Designing an antibody against a CdiI C-terminal domain-containing protein

The target, a CdiI C-terminal domain-containing protein from Komagataeibacter nataicola (residues unprefixed): MVDIMITGYLLKDIFKSYTRAQIMFDLFFTSEGRMFGEAGYNGSIKIGNFSENFFSNNIFFNARQYQEQWLAAAERVLSNGKSYFLVNVYDPDMANFFTSWPCSVIDGTVYIQNQIIFADQYCLSDILSFQTNLGEIEFIDEDGEKFSTWQTDLHAMQQFRTKMRHLLA

The starting antibody Fv (heavy chain H: and light chain L:, each numbered sequentially): VH: EVQLVESGAEVVKPGASVKMSCKASGYRLNHGIFHWIKQTPGQGLEWIGAIRVIAGKSSYTQKFKVKATLTSDKSSSTAYMQLSSLTSEDSAVYFCARERRNTHFGMDYWGQGTSVTVSS VL: DIVMTQSPASLTVSLGQRATISCRASKSVSDGFNSFIHWYQQRPGQPPKLLIYLISNLESGVPARFNGSGSGTDFTLNIHPVEEEDAATYYCQHSMFLPITFGSGTKLEIK

The two are predicted to dock like this:
Amino acid sequence: MVDIMITGYLLKDIFKSYTRAQIMFDLFFTSEGRMFGEAGYNGSIKIGNFSENFFSNNIFFNARQYQEQWLAAAERVLSNGKSYFLVNVYDPDMANFFTSWPCSVIDGTVYIQNQIIFADQYCLSDILSFQTNLGEIEFIDEDGEKFSTWQTDLHAMQQFRTKMRHLLA
Amino acid sequence: EVQLVESGAEVVKPGASVKMSCKASGYRLNHGIFHWIKQTPGQGLEWIGAIRVIAGKSSYTQKFKVKATLTSDKSSSTAYMQLSSLTSEDSAVYFCARERRNTHFGMDYWGQGTSVTVSS
Amino acid sequence: DIVMTQSPASLTVSLGQRATISCRASKSVSDGFNSFIHWYQQRPGQPPKLLIYLISNLESGVPARFNGSGSGTDFTLNIHPVEEEDAATYYCQHSMFLPITFGSGTKLEIK
């Protein structure tokens, strides 16, 4: 937590510098592998100080198709203020839901959650073309409890988009 | 306090239809999913289907697609299941259960069950 | 459909001992982050009660003597030490694919 002894005259350049040094966003594959008998890719998502590993099967998407979705998602965060990242695509004919990392921009801050998209409301092509209506971001669930929400900023998202553009060039 | 209260027991003849209800309270209904589960005596749990209140969309196990119809009424915070063309195989306890909209954490609250008896 | 195979169908355990219940999914039920396996307890005359979600997370109010584990397609519910109130039927359930399916159940008796 920022030091509370920095009373009402916060040094914006110091906070901005501190915030930028600690704020990041990244999404990447580290290796090929197998999980539960399925071939695919090991990867990681990083949002500020948060980090989580994932496995992306390669049955429906190859690595480039995942990365193309990630670039398109980053472009939409920057242009539209809303998007979502997909890190695993599995059988669309059997899926109950797809997990996603939706993003919403509010006052220059990028809020990111881990949410489901129900497959019976949207076919895979609608999801991949960003034709889903996920609504406005909600921070409080139906029981009054906070959703897990992570933060980054538009600068970090721009850096990620630049990285992805270079990678896919 | 989250509660799901189901409608009372039904005793009906073969060929009839029944419509049971599940009234929710203690949370914002428009963010939830209602599941319906069948349990026959001495048997396990069988998922019938679910309805997503906001979207008004229902999903069913294939076996129940013709047998069951799921609806909801947001204004009364109530989910409904209608079973049609009843036979003795439909005699069971029917549970409604909640799953929160943004999770996949299982069914965290259950109704008390509605007993349906089909007798000739 | 995903078949959830539970074993044993029933078991009898002495107070204070360990009960172990197995559940096997016919295919992976993972989204790359979590496996969508949940455990329920049903006491006679009561509705099922959620015990554990996502393999190993205890639902609020569930005692720490319940422990879930597993990976891939093989999952386990452990109860240690077993207490009188644990006499019930236990079900595993997956939620990643449609239709949602439950295991056939394991009846636990205390001797």
């Amino acid at each position: 937590m920022v030091d509370i002894m920095i009373t009402g005259y916060l040094l914006k350049d110091i906070f901005k510098s501190y915030t930028r040094a600690q704020i990041m966003f990244d999404l990447f594959f580290t290796s090929e592998g197998r999980m539960f008998g399925e071939a695919g890719y090991n990867g990681s998502i990083k949002i500020g100080n948060f980090s989580e590993n994932f496995f992306s099967n390669n049955i429906f998407f190859n690595a480039r198709q995942y990365q193309e979705q990630w670039l398109a998602a980053a472009e939409r965060v920057l242009s539209n203020g809303k998007s979502y990242f997909l890190v695993n695509v599995y059988d669309p004919d059997m899926a109950n839901f797809f997990t996603s990392w939706p993003c919403s921009v509010i006052d220059g801050t990028v809020y990111i959650q881990n949410q489901i998209i129900f497959a019976d409301q949207y076919c895979l092509s609608d999801i991949l073309s960003f034709q889903t209506n996920l609504g406005e971001i909600e921070f409080i669930d139906e029981d009054g409890e906070k959703f897990s929400t992570w933060q980054t900023d538009l600068h970090a998202m721009q850096q990620f988009r630049t990285k992805m553009r270079h990678l896919l060039a | 306090e989250v509660q799901l209260v189901e409608s009372g027991a039904e005793v009906v003849k073969p060929g009839a239809s029944v419509k049971m209800s599940c009234k929710a309270s203690g949370y914002r209904l428009n963010h939830g999913i209602f599941h319906w589960i069948k349990q026959t005596p001495g048997q396990g749990l069988e998922w019938i289907g679910a309805i997503r209140v906001i979207a008004g969309k229902s999903s069913y196990t294939q076996k129940f697609k013709v047998k069951a119809t799921l609806t909801s009424d947001k204004s009364s915070s109530t989910a409904y299941m209608q079973l049609s063309s009843l036979t003795s195989e439909d005699s069971a306890v029917y549970f409604c259960a909640r799953e929160r909209r943004n999770t996949h954490f299982g069914m965290d609250y259950w109704g008390q069950g509605t007993s349906v008896t089909v007798s000739s | 459909d995903i078949v959830m195979t539970q074993s044993p169908a029933s078991l009898t355990v002495s107070l204070g001992q360990r009960a172990t219940i197995s559940c096997r999914a016919s295919k992976s039920v993972s989204d790359g982050f979590n496996s969508f396996i949940h455990w329920y307890q049903q006491r006679p005359g009561q509705p099922p009660k959620l015990l554990i979600y996502l393999i190993s997370n205890l639902e609020s109010g569930v005692p720490a003597r319940f422990n879930g584990s597993g990976s891939g397609t093989d999952f386990t519910l452990n109860i240690h030490p077993v207490e009188e109130e644990d006499a019930a039927t236990y079900y595993c359930q997956h939620s990643m694919f449609l239709p949602i399916t439950f295991g056939s159940g394991t009846k636990l008796e205390i001797k």

All structures and binding effects here are computed predictions, not measurements.

1. Q: Is the variant with H:R28T and H:R100P predicted to bind more tightly than the starting baseline?

A: No, far less tightly, and it cannot be placed reliably on the target. In the baseline, H:Arg28 hydrogen-bonds to the backbone of target residues Ile140 to Glu142, and H:Arg100 forms salt bridges with Asp141 and Asp143. Removing positive charge beside this acidic loop may be costly, as may proline's rigidity.

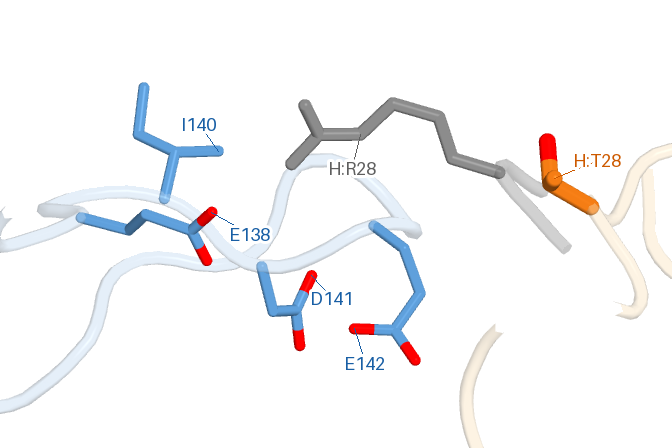
H:R28T beside target residues Glu138 and Ile140 to Glu142, with the old side chain gray, the new one orange and the target blue. The close-ups each come from a single predicted structure, whose polar contacts are dashed; the text counts only contacts that most of the models share.

2. Q: Can H:R52Y, L:G32F and L:S95T be regarded as beneficial for engaging the target?

A: No, they are predicted to be strongly detrimental, leaving no dependable pose. Tyrosine cannot keep the salt bridge from H:Arg52 to the target's Asp120. L:Gly32 only grazes Phe55 and Asn88, and L:Ser95 bonds to Asn96 through its backbone. No single substitution can be blamed.

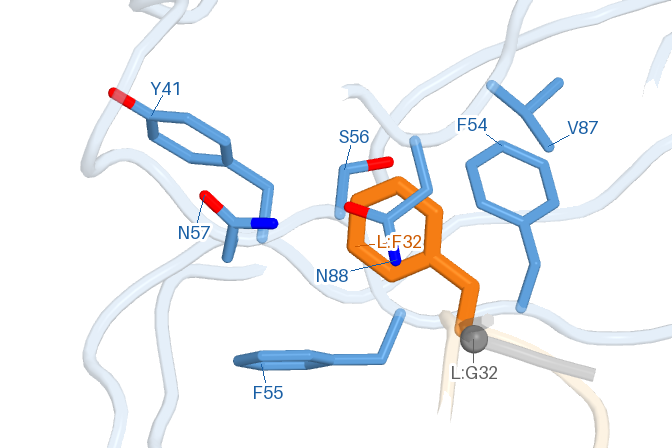
L:G32F overlaid on the baseline pose, near target Phe54, Phe55 and Asn88.

3. Q: Suppose H:S58A and H:R101K were introduced. What would happen to binding?

A: It would probably weaken greatly, with the binding mode uncertain. H:Ser58 has no lasting contact, and H:Arg101 bonds to the target's Glu142 through its backbone, which lysine shares. The contacts do not explain the loss.

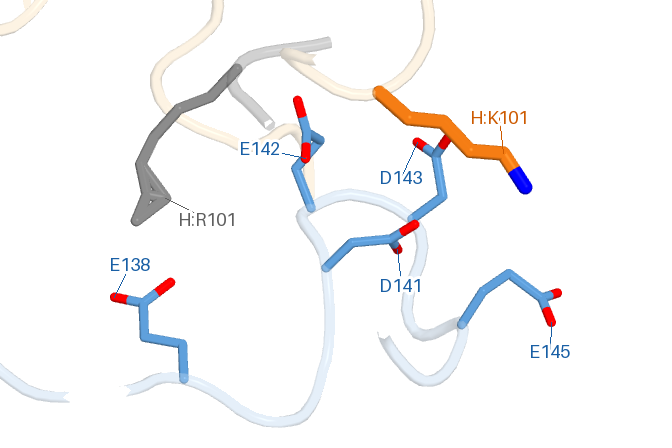
H:R101K overlaid on the baseline pose, near target Glu138 and Asp141 to Asp143.

4. Q: How do H:Y27H and H:S58H alter recognition of the target?

A: Predicted recognition worsens sharply, and no credible complex emerges. H:Tyr27 rests against the target's Glu142, which a smaller ring might cover less well, while H:Ser58 has no steady contact to lose.

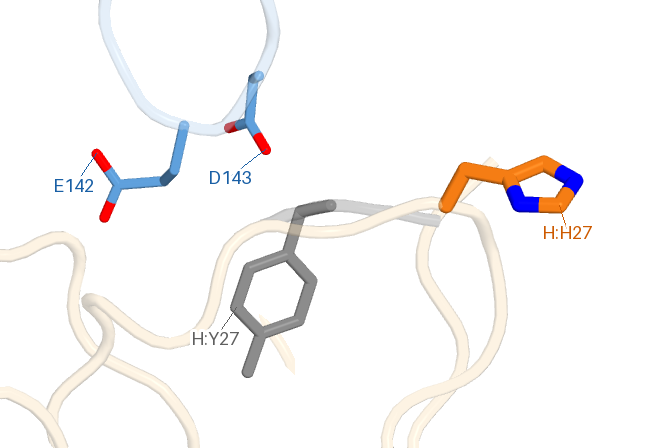
H:Y27H overlaid on the baseline pose, near target Glu142 and Asp143.

5. Q: Is the variant with H:R28Q, H:A55V, L:K27L and L:L98Q expected to bind more tightly than the baseline?

A: No, much less tightly, without a trustworthy pose. The substitutions affect H:Arg28 at the target's acidic loop, H:Ala55 against Gln121, L:Lys27 at the edge of Met94, and L:Leu98 against Met94 and Asn96. Their effects cannot be separated.

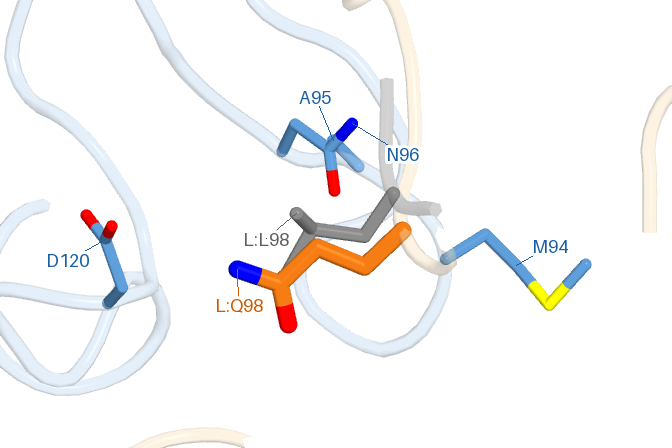
L:L98Q beside target Met94, Ala95, Asn96 and Asp120.

6. Q: Can H:R28E and H:S59E be considered beneficial?

A: No, they are predicted to be highly detrimental, and the pose is again unresolved. H:Arg28 lies by the target's Asp141 and Glu142, and H:Ser59 hydrogen-bonds to Asp120. Both glutamates would face acidic residues, so repulsion is plausible. The starting design remains the baseline.

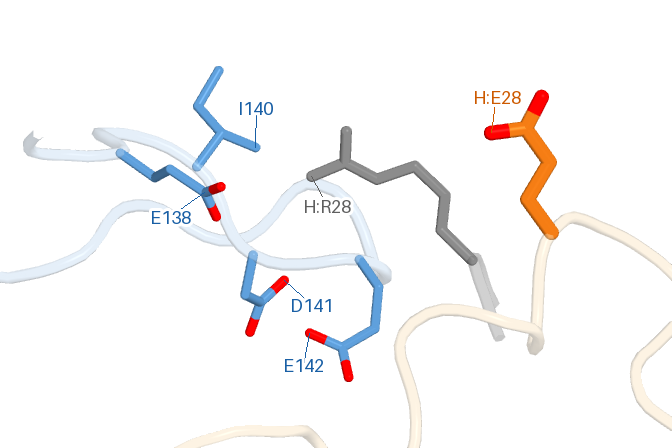
H:R28E beside target Glu138, Asp141 and Glu142.

7. Q: Suppose H:R52Y, H:N102R, L:F36Y and L:L98K were introduced. What would happen to binding?

A: It would likely improve, and this candidate becomes the baseline. H:Tyr52 gives up arginine's salt bridge to the target's Asp120 but lies against Phe118, Asp120 and Gln121. L:Lys98 now supplies that bridge and adds a hydrogen bond to the Pro92 backbone. In CDR-H3, H:Arg102 gains bonds to Gln115 and the Ile116 backbone, while L:Tyr36 keeps the contact with target Phe97. Candidate 2 also carries H:R52Y, so the tyrosine may be tolerable when another residue pairs with Asp120.

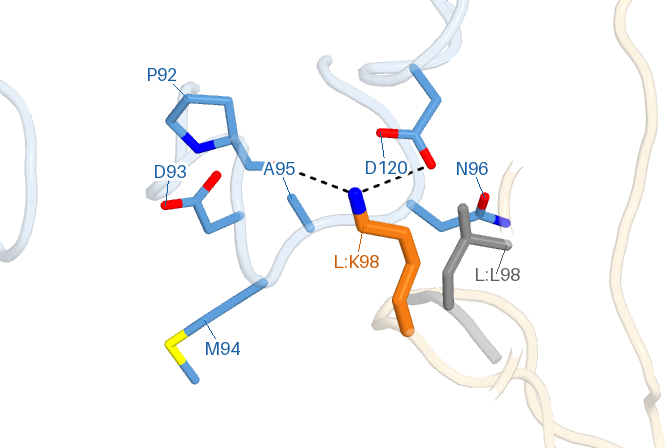
L:L98K beside target Pro92, Met94, Asn96 and Asp120.

8. Q: How do L:S28E and L:F97L alter recognition?

A: Predicted recognition worsens. L:Glu28 adds a hydrogen bond to the backbone of target Phe36, but L:Ser71 loses contact with that residue. In CDR-L3, L:Leu97 only brushes Met94, against which the phenylalanine sits firmly. Lost aromatic packing may outweigh the new bond.

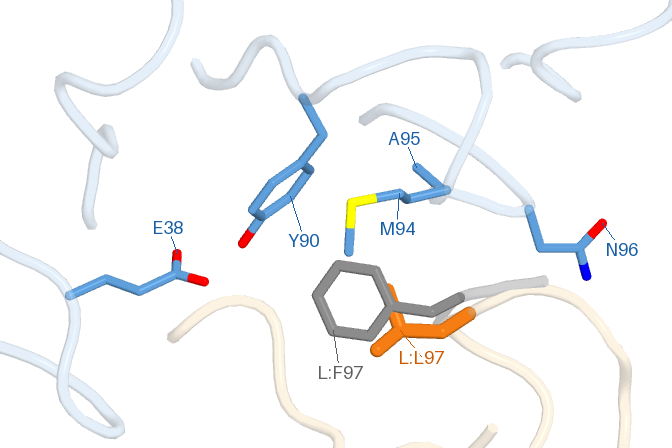
L:F97L beside target Tyr90, Met94, Ala95 and Asn96.

9. Q: Is the variant with H:S59V, L:D31L, L:Y36W and L:K98E predicted to bind more tightly than the baseline?

A: No, far less tightly, with no reliable placement. Valine lacks the hydroxyl that H:Ser59 offers the target's Asp120, and L:K98E reverses the charge of that aspartate's salt-bridge partner. This is a plausible cause, although L:Y36W also adds bulk beside target Phe97 and L:D31L alters a marginal contact near Asn88.

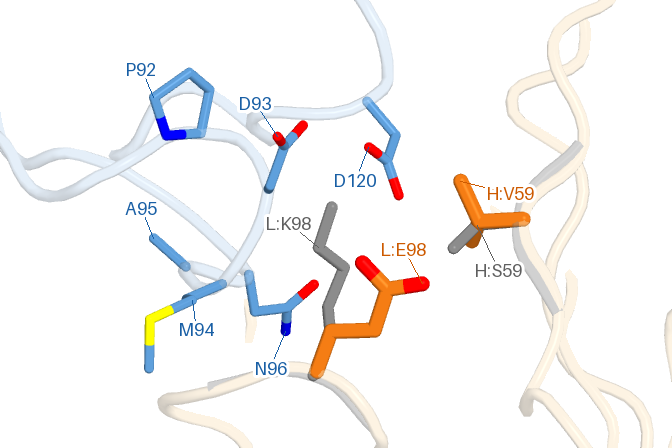
L:K98E and H:S59V overlaid on the baseline pose, near target Pro92, Asn96 and Asp120.

10. Q: Can L:G32H and L:F33Y be regarded as beneficial?

A: Yes, they are predicted to be beneficial, and both join the baseline. In CDR-L1, glycine scarcely reaches the target, whereas L:His32 lies against Met35, Asn53, Phe54 and Phe55 and hydrogen-bonds to the Asn53 backbone. L:Tyr33 keeps the Glu52 contact and adds Phe54. The rings appear to cover these strands more fully.

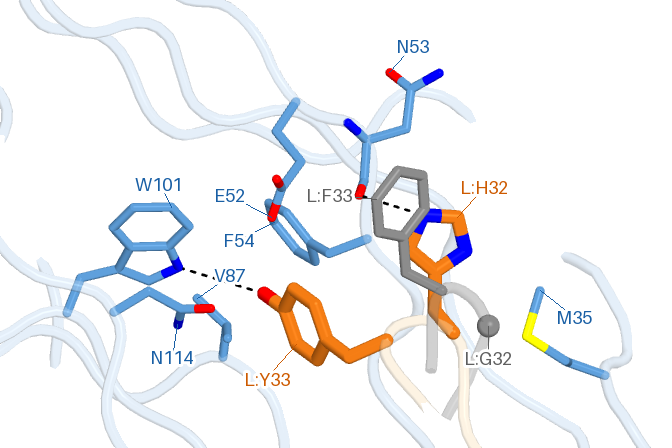
L:G32H and L:F33Y beside target Met35, Glu52, Asn53 and Phe54.

11. Q: Suppose H:K57R, H:T103L and H:H104D were introduced. What would happen to binding?

A: It would likely improve, so all three are carried forward. H:Arg57 settles against the target's Gln121, and H:Leu103 against Phe147, where the old side chains make only glancing contact. H:Asp104 meets target Phe97, where histidine has no steady contact in the baseline. Leucine suits an aromatic neighbour, but the gain belongs to the set.

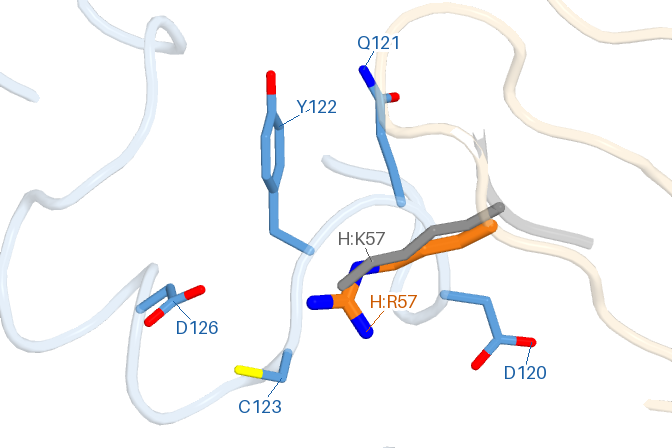
H:K57R beside target Asp120 to Cys123.

12. Q: How do H:R28T, H:N30T, H:A55T and L:H32F alter recognition?

A: Predicted recognition is essentially unchanged, and the baseline stays. H:Thr28 keeps the backbone bond to the target's Glu142, and H:Thr30 stays clear of the target, like the asparagine. H:Thr55 adds a bond to the Gln121 backbone, and L:Phe32 covers much the same patch as histidine. The salt bridge to Asp141 passes from H:Arg100 to H:Arg102. Gains and losses may cancel.

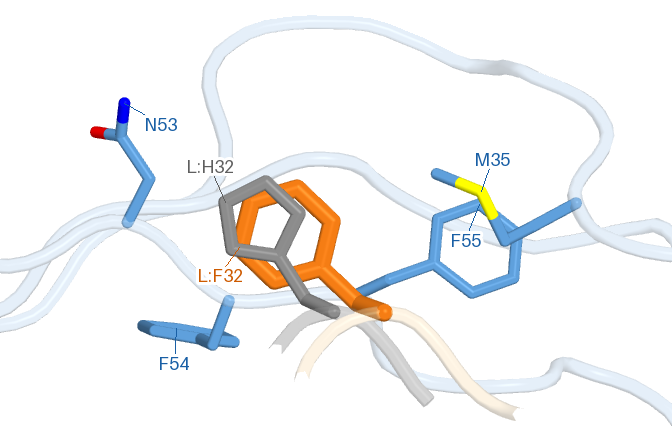
L:H32F beside target Met35 and Asn53 to Phe55.

13. Q: Is the variant with H:I54D, H:R101I, H:F105K and L:I100L expected to bind more tightly than the baseline?

A: Yes, more tightly, and it becomes the baseline. L:Leu100 sits closer against the target's Asn96 than isoleucine does. Yet H:Ile101 forfeits arginine's salt bridge to Glu138 and backbone bond to Glu142, and neither H:Asp54 nor H:Lys105 makes lasting contact. The contacts explain little of this gain.

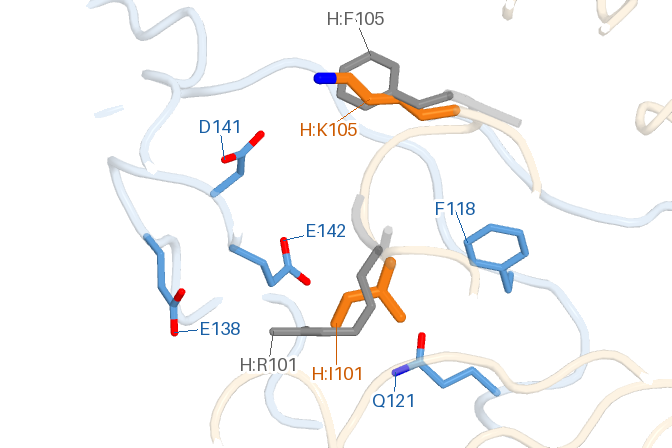
H:R101I and H:F105K with target Phe118, Gln121, Glu138 and Glu142.

14. Q: Can H:I33Y, H:R100Y, H:I101Y and L:D31N be considered beneficial?

A: No, they are predicted to be detrimental. H:Tyr33 keeps the contact with target Phe118 and adds a hydrogen bond to Asp120, but H:Ser59 and L:Lys98 lose their packing there. H:Tyr100 reaches Phe147 but gives up the salt bridge to Asp143. H:Tyr101 and L:Asn31 remain peripheral. Lost charge pairing and crowding at Asp120 are possible causes.

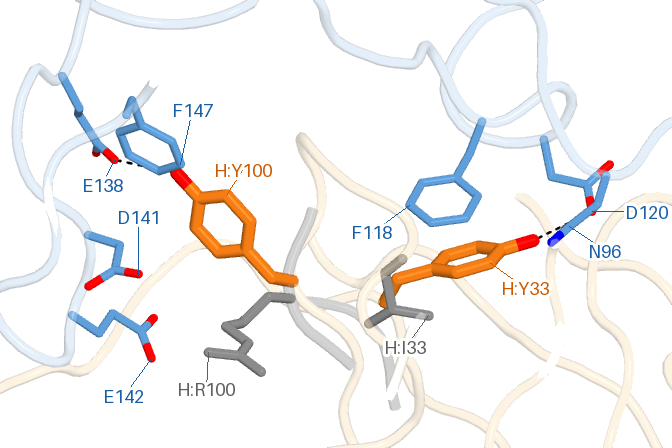
H:R100Y and H:I33Y with target Phe118, Asp120, Glu142 and Phe147.

15. Q: Suppose H:R28T and L:S95T were introduced. What would happen to binding?

A: Probably little change at all, so neither is kept. H:Arg28 no longer has a steady target contact, nor does threonine, and L:Thr95 preserves the backbone bond to the target's Asn96. Their tolerance here suggests that candidates 1 and 2 suffer from their other substitutions, or that the starting design is more fragile.

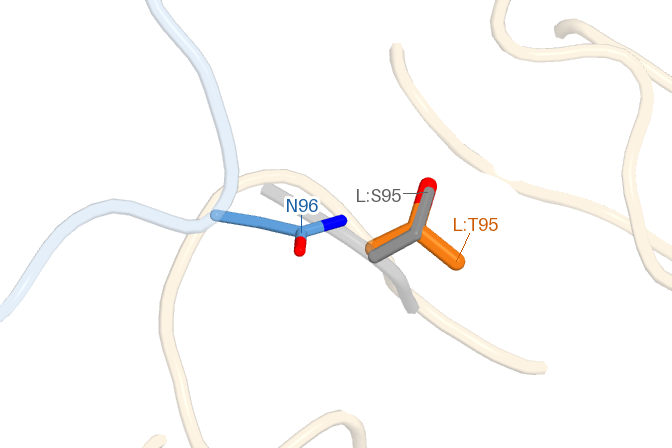
L:S95T beside target Asn96.

16. Q: How do H:R100N, H:K105H, L:D31I and L:H32L alter recognition?

A: Predicted recognition worsens, and the baseline is retained. H:Asn100 loses arginine's salt bridge to the target's Asp143 and its packing against Glu142. L:Leu32 loses the Asn53 hydrogen bond and the Met35 contact, although L:Ile31 now meets Met35. H:His105, like lysine, has no lasting contact. The lost polar interactions may account for the decline.

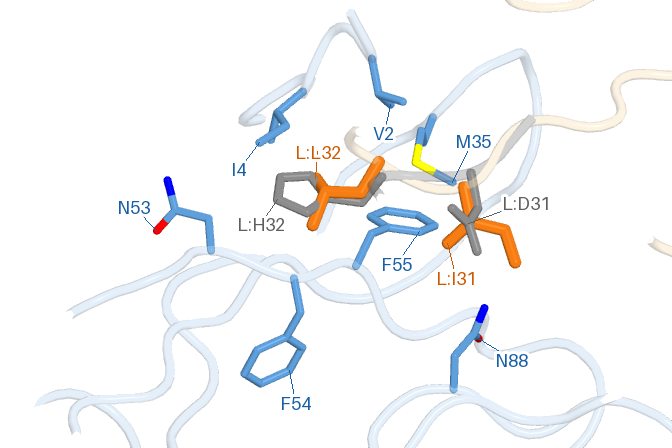
L:H32L and L:D31I beside target Met35, Asn53 and Phe54.

The best design is candidate 13, which also carries the substitutions of candidates 7, 10 and 11. It is predicted to bind far better than the start, with a confidently modelled interface.

Final sequence: VH: EVQLVESGAEVVKPGASVKMSCKASGYRLNHGIFHWIKQTPGQGLEWIGAIYVDAGRSSYTQKFKVKATLTSDKSSSTAYMQLSSLTSEDSAVYFCARERIRLDKGMDYWGQGTSVTVSS VL: DIVMTQSPASLTVSLGQRATISCRASKSVSDHYNSYIHWYQQRPGQPPKLLIYLISNLESGVPARFNGSGSGTDFTLNIHPVEEEDAATYYCQHSMFKPLTFGSGTKLEIK

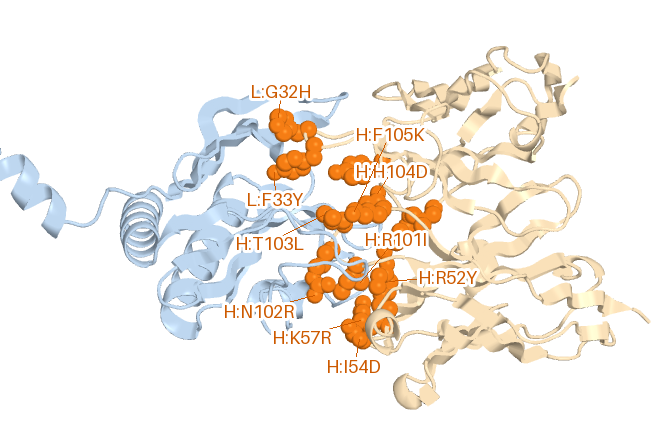
The final complex, with the target pale blue, the binder pale orange and side chains that differ from the start as orange spheres.

What does this target want from a binder? Since no substitution is tested alone, the predictions favor combinations of features.

At the target's acidic residues, they favor positive charges and hydrogen-bond donors: L:Lys98 and H:Ser59 at Asp120, H:Arg100 at Asp143, and H:Arg102 at Glu138. Backbone bonds from CDR-L3 to Met94 and Asn96, and from H:Arg102 to Ile116, help position the loops.

For packing, they favor rings and nonpolar side chains: H:Ile33 and H:Tyr52 on target Phe118, H:Leu103 on Phe147, L:Tyr36 on Phe97, and L:Phe97 on Tyr90 and Met94. L:His32 and L:Tyr33 cover the area around Phe54, with H:Arg57 reaching Tyr122 and Cys123.

The predictions disfavor glutamate facing Asp120 and leucine in place of the rings at L:32 or L:97. Every candidate replacing H:Arg100, H:Ser59 or L:Asp31 also fares worse, so these are best left alone, although L:Asp31 makes little contact in the later designs.